# Side-chain substitutions in a minibinder against a *Hydrogenophaga* roadblock/LC7 protein

The binding site on this roadblock/LC7 domain-containing protein from *Hydrogenophaga* poses a problem of mixed chemistry. A helical face intersperses serine hydroxyls with nonpolar side chains, and a neighbouring loop presents an aspartate and exposed backbone. A binder that covers this surface must compensate for the water it strips from the polar groups.

Target sequence: MNPSDLFSAAFLRQAAQELQAMIDAAVGIRSAVLATVDGFAVASAQTDGSDSARMAALASSIASIGSVATQEAGLGRCASVTLNTDQGFAVVRQLRRDGHDLVMIGISDGQALLAQVMYQANQFARRLESA

Starting 83-residue minibinder: SNFDTPEGFEEEEKKFIEELAKKLKGEYREEFLENAEVQAEAFLAAHKAFSENGLNSPRLNQKLLDEFQKNIRRFFQRPKRAQ

The predicted pose of the binder on its target:
């Protein structure tokens, strides 16, 4: 099943626009992908083709690993995972829309501020969940 | 096999991927393998990290393998694209 079989054209346009808006609103976010929790790319910004497919697979894996870890630790539901590196951040944010479980991954460089990236990732999720 | 070690865990991942991949051909098989390889590397890294920090257990390792297989199976089961 491709994205147009699961999601309306309006949603796919909104998703791509919101990913780009997130990138535009925060310093240092270089690219972002929205995917199903199984690793199927739904929308992307500033990445495409094989790169977005790999990011979608990575987002799926990180979300699953995070959920295993938080449940094992008794912390309940994992809403997001942040990988903090000496080259930047990867932020994975889970969201739910129209009965679908989705995951967003954003990649930032060393100029990004974690709090700003997390804020923008949360705003992205709220806007997609509320439509 | 013994998936409590990183080597055993990686072996289980590869066996599962190969079992599903042989049912696929062409671009569908290549797309599946690309996704599966990325996810396998991520889960193996998580297994190694838990082991190195003394957090591993047979139960945790089984949960990691189960989640990996679930993601891979769901990706495998997605509807075929038009030819």

All structures and binding effects described here are computed predictions, not experimental measurements.

In binder helix 2, V38, F43 and A46 lie against the target's helical face, while N35 and Q39 hydrogen-bond to the loop backbone. Binder helix 3 runs from target E72 past D38 to M1. Each mutant is made from and compared with the reference, the best design so far.

## N35R+E67Y+F75Y

This mutant gives a predicted loss of affinity. Binder R35 keeps the hydrogen bond to the target G39 backbone, and Y75 adds one to the D38 backbone. However, binder position 67 shifts from target V68 to S64, and binder E34 leaves S50 and R54. The new contacts apparently do not offset the rearrangement.

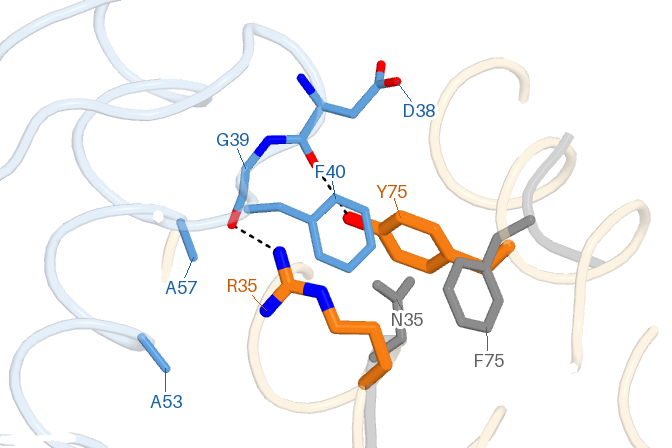
N35R and F75Y near target D38, G39 and F40, with the old binder laid onto the new pose (old side chains gray, new ones orange, target residues blue). These views use one predicted model apiece and draw its polar contacts as dashes; the description keeps to bonds found in a majority of the models.

## R74M

R74M produces a large predicted gain and becomes the reference. Both side chains rest against target D38, but the arginine forms no salt bridge with it. With methionine, binder F75 gains packing and a backbone hydrogen bond to D38, and binder Q39 bonds to target S60, although binder K63 loses its salt bridge to E72. Methionine plausibly supplies the same packing without the cost of partly burying a charge, letting its neighbours settle closer.

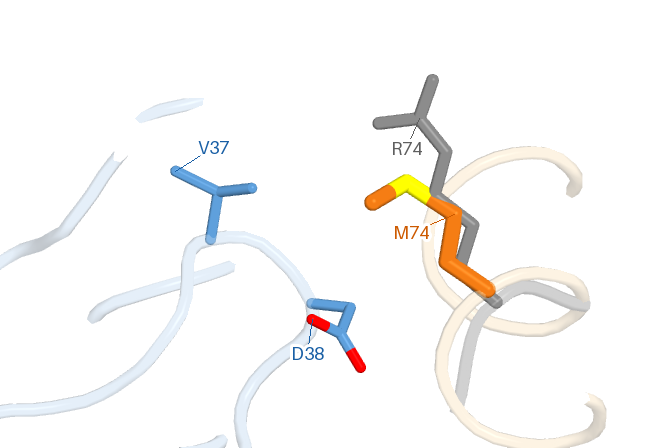
R74M beside target V37 and D38.

## V38G+R78Y+P79Q

Predicted affinity decreases sharply. Glycine removes the packing of binder V38 against target R54, A57 and L58, and may destabilise helix 2. Binder Y78 trades a salt bridge with target D38 for a hydrogen bond, and Q79 loses a marginal contact with M1. Any of these changes could contribute.

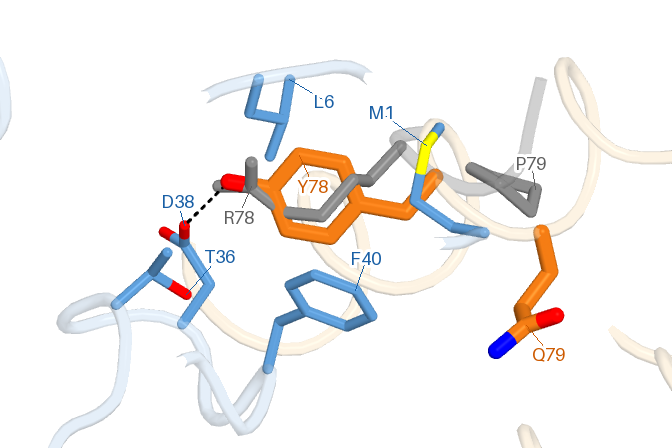
R78Y and P79Q near target M1, L6, D38 and F40.

## A46G+F50M+E67D

Together these substitutions are expected to reduce affinity greatly, and the mutant cannot be reliably placed on the target. In the reference, binder A46 and E67 contact target I65 and V68 respectively, while F50 grazes A69. Glycine and aspartate shorten the contacting side chains and favor helices less, which may explain the loss.

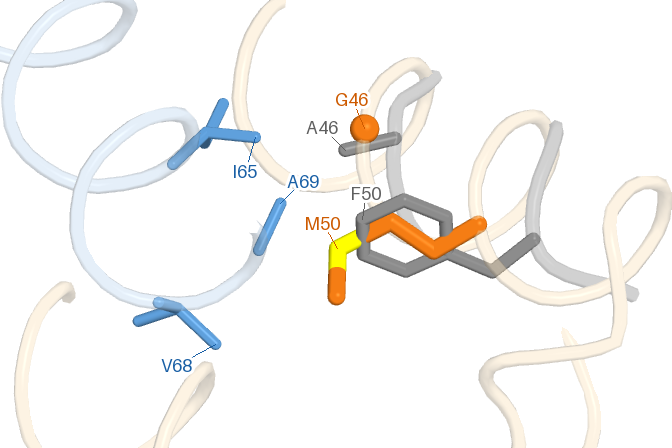
F50M and A46G with target I65, V68 and A69.

## V38T

V38T leaves predicted affinity essentially unchanged and is not adopted here. Threonine resembles valine in size and branching, and retains contact with target A57 and L58 while giving up R54. Binder K63 regains its salt bridge to target E72. Preserving the shape seems enough to accommodate a hydroxyl.

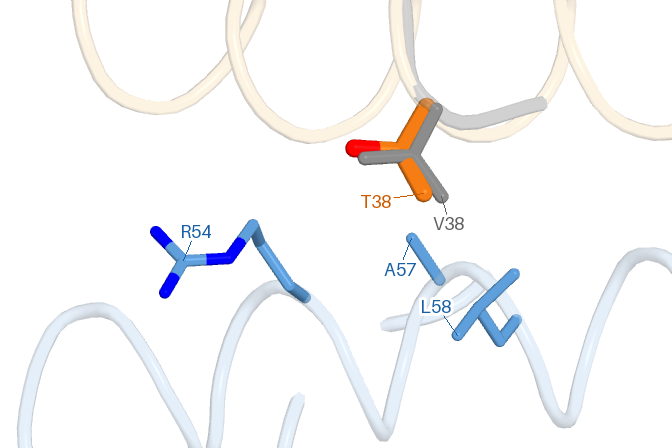
V38T beside target R54, A57 and L58.

## Q39M

Q39M causes a large predicted loss. In the reference, binder Q39 lies on target A57 and hydrogen-bonds to the D38 backbone, S60 and S61, linking the target's loop and helix. Methionine has similar reach but lacks the amide, and no dependable binding mode emerges. This isolated substitution suggests that the hydrogen bonds matter more than filling the space.

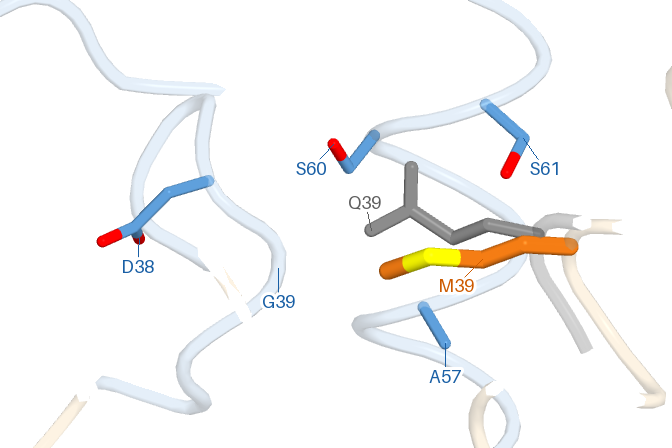
Q39M with target D38, A57, S60 and S61.

## Q39N+K63W+N71S

Predicted affinity falls steeply, and the bound arrangement is uncertain. Asparagine keeps the amide of binder Q39 but may be too short to span loop and helix. Serine likewise shortens binder N71, which bonds to target S60 and S64. Tryptophan adds bulk where binder K63 only brushes target V68 and Q71. The individual effects cannot be separated.

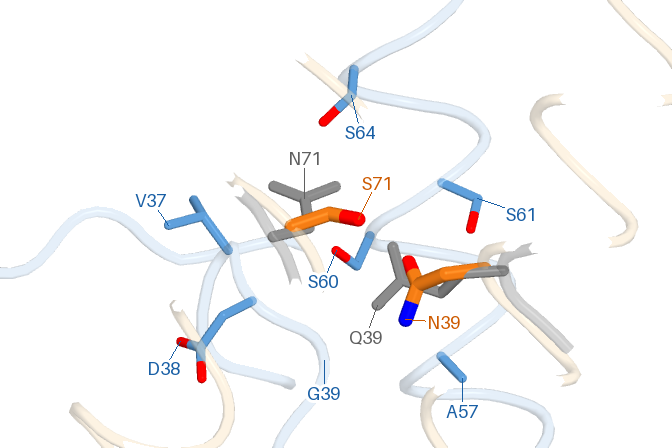
Q39N and N71S laid onto the reference pose, near target D38, S60, S61 and S64.

## D4A+V38T+P79M

This mutant is expected to enhance affinity and becomes the reference, retaining R74M. Binder M79 rests against target M1, which proline scarcely reaches. Binder T38 keeps contact with A57 and L58, while position 4, in a binder loop, has no lasting target contact before or after. Since V38T alone is neutral, the added methionine packing is a plausible source of the gain, but it is not isolated.

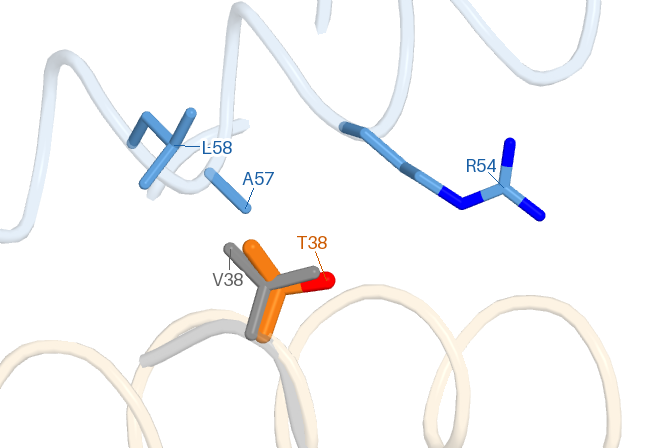
V38T with target R54, A57 and L58.

## Y28F+T38W+R78W

The result is a large predicted loss. Binder W38 contacts target A53, R54 and A57 but no longer L58, and binder E34 loses S50 and R54, perhaps displaced by the bulky ring. Binder W78 hydrogen-bonds to target D38 but gives up the salt bridge and the F40 contact. Y28F removes only a faint contact with target M1.

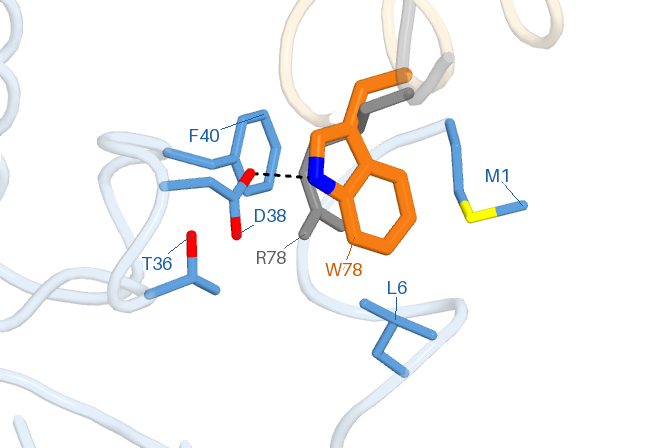
R78W near target M1, L6, D38 and F40.

## Q39D+L64I+E67L

Predicted affinity decreases greatly, with no well-defined complex. Aspartate shortens binder position 39, lacks the amide's hydrogen-bond donor and would bring negative charge near target D38. Binder L64 and E67 both contact target V68 in the reference, so reshaping them may add to the loss.

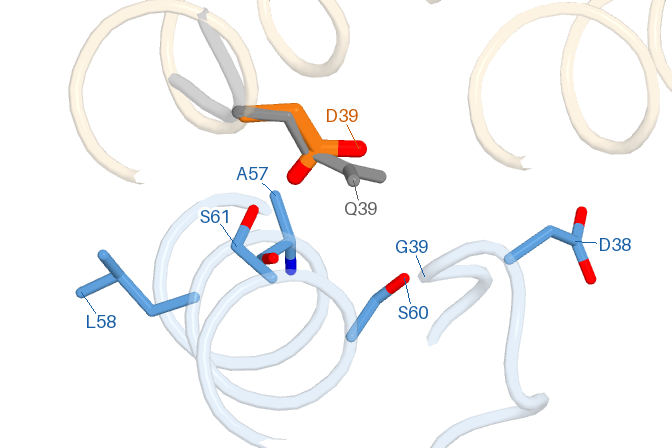
Q39D laid onto the reference pose, near target D38, A57, S60 and S61.

## N35Q+A46L+F50V

These substitutions are expected to reduce affinity substantially. Binder Q35 keeps the hydrogen bond to the target G39 backbone but loses that to D38. Binder L46 still meets I65, V50 loses light contact with the target helix, and binder E34 disengages from S50 and R54. The longer side chains at 35 and 46 may shift helix 2.

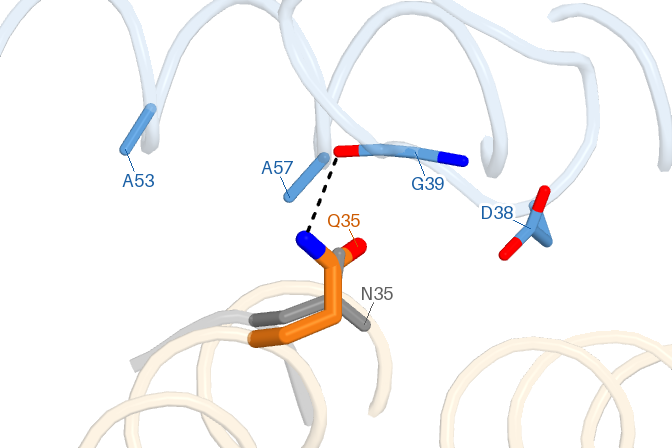
N35Q near target D38, G39, A53 and A57.

## E67S

E67S has little effect on predicted affinity, so the reference stands. Binder E67 lies against target V68, whereas serine only skims S64 and V68. Neither the glutamate's charge nor its packing appears essential.

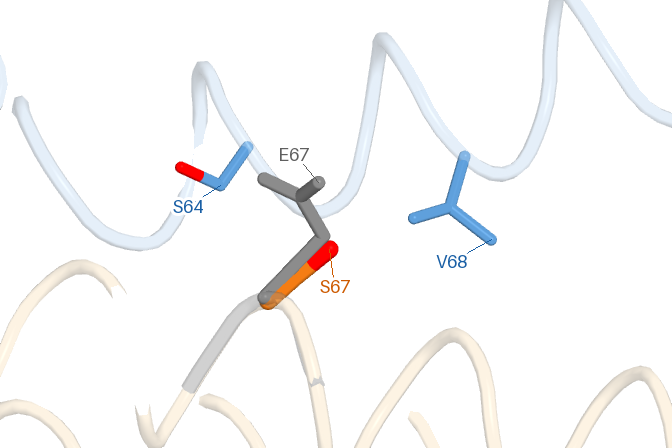
E67S beside target S64 and V68.

## T38V+A40K+N61Q

Predicted affinity holds about level, and the mutant is not carried forward. Valine restores contact with target R54, although binder E34 loses its salt bridge to that residue. Binder positions 40 and 61 make no persistent target contact in either form. The result agrees with valine and threonine being interchangeable at position 38.

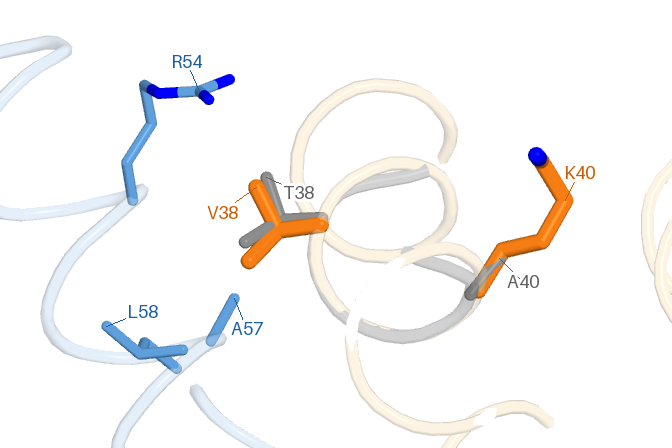
T38V and A40K with target R54, A57 and L58.

## E34R

E34R is predicted to be roughly neutral and is not retained. Binder E34 hydrogen-bonds to target S50 and forms a salt bridge with R54, while arginine merely grazes A53. Tolerance of this charge reversal suggests that the original pairing contributes little, as is common where water competes for charged groups.

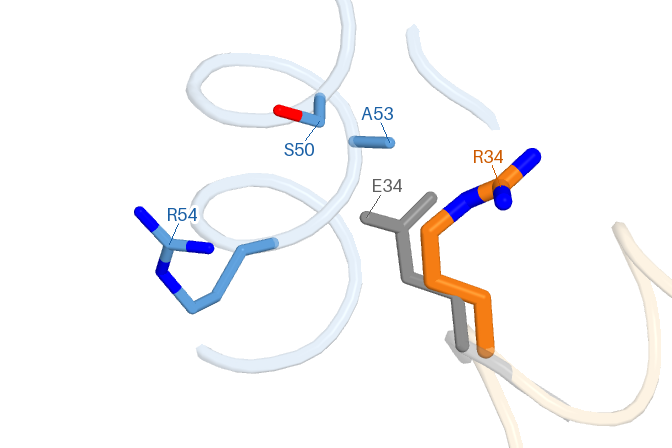
E34R near target S50, A53 and R54.

## E34Y+Q39M+F75S

This combination brings a large predicted loss. Binder M39 touches target D38 but makes none of glutamine's hydrogen bonds. Binder S75 retains F40 while losing D38 and G39, and Y34 moves from target S50 and R54 to A53. Q39M already gives a large loss alone in the earlier reference and could suffice here, although removing the aromatic ring may also matter.

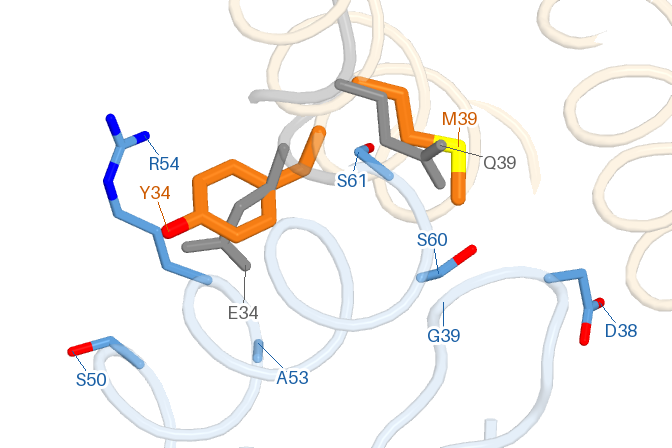
Q39M and E34Y near target D38, A53, R54, S60 and S61.

## N35H+F50A+R78V

Predicted affinity drops markedly. Binder H35 lies against target G39 and A57 without asparagine's hydrogen bonds to the loop, and binder Q39 also loses its bond to the D38 backbone. Binder V78 keeps F40 but forfeits M1 and the D38 salt bridge, and A50 loses a light helical contact. A poorer fit around the target loop is a likely explanation.

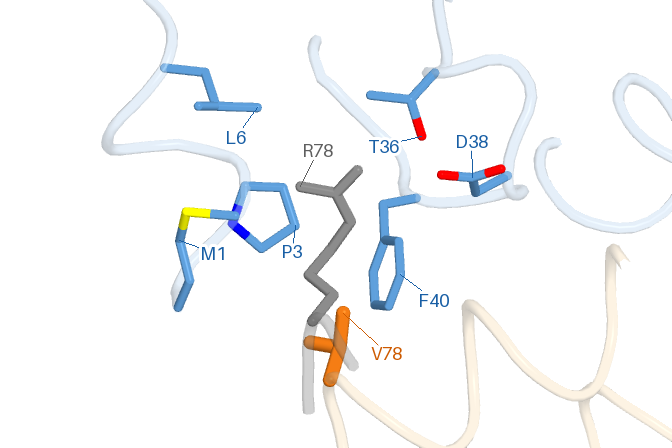
R78V near target M1, T36, D38 and F40.

## Q39Y

Q39Y is expected to reduce affinity severely, and no credible bound arrangement is found. Tyrosine can hydrogen-bond, but its hydroxyl sits at the end of a large, rigid ring. It probably cannot reproduce the glutamine's links to the target D38 backbone, S60 and S61.

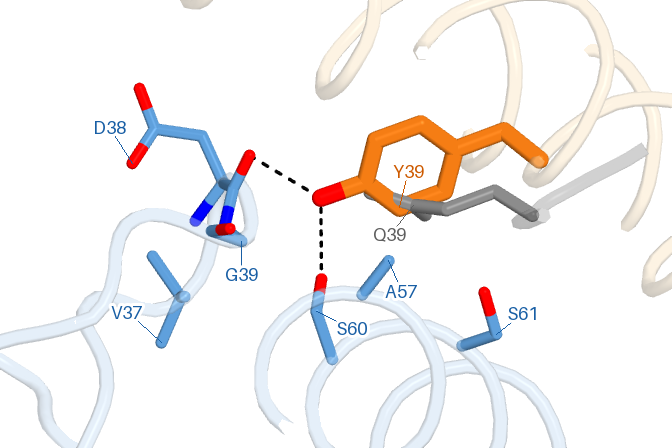
Q39Y with target D38, A57, S60 and S61.

## E34I

E34I yields no appreciable predicted change and is not adopted. Isoleucine replaces the polar bonds to target S50 and R54 with packing against A53 and R54. Together with E34R, this suggests that the loss of binder E34 contacts in several poorer mutants accompanies their decline rather than causes it.

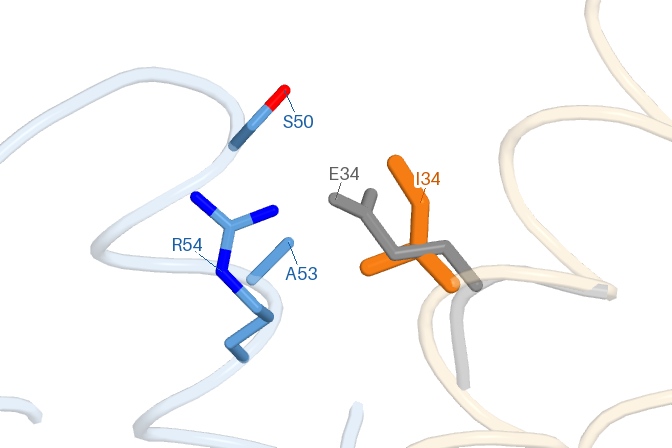
E34I near target S50, A53 and R54.

## D4A+V38T+R74M+P79M

The best design overall carries these four substitutions. It shows a large predicted gain over the start, and its interface is modelled with confidence.

Final sequence: SNFATPEGFEEEEKKFIEELAKKLKGEYREEFLENAETQAEAFLAAHKAFSENGLNSPRLNQKLLDEFQKNIRMFFQRMKRAQ

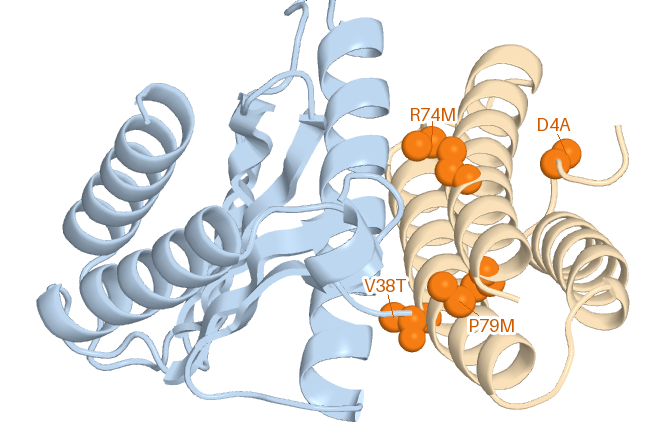
The final complex, with the target pale blue, the binder pale orange and the side chains changed by D4A+V38T+R74M+P79M as orange spheres.

## What this target wants from a binder

The predictions favor precisely placed amides surrounded by compact packing. The clearest requirement is glutamine at binder position 39, joining the target D38 backbone to S60 and S61; every mutant that replaces it shows a large predicted loss. Binder N35 and N71 extend this network to the target's loop and serines, although they are changed only in combination.

Beside target D38, the predictions strongly favor methionine over arginine at binder position 74. The best design also keeps aromatic F75 against the target loop, positively charged R78 paired with D38, and flexible, nonpolar M79 on M1, each supported only by combined substitutions. Along the target helix, binder position 38 suits a small branched residue, valine or threonine, while nonpolar F43, A46 and L64 cover target I65 and V68.

Binder position 34 accepts acidic, basic or nonpolar side chains, and position 67 accepts serine. The predictions argue most clearly against removing the amide at position 39. With less certainty, they also disfavor changing the length of the interface amides, placing glycine or bulky residues at 38 and 46, and removing the charge at 78.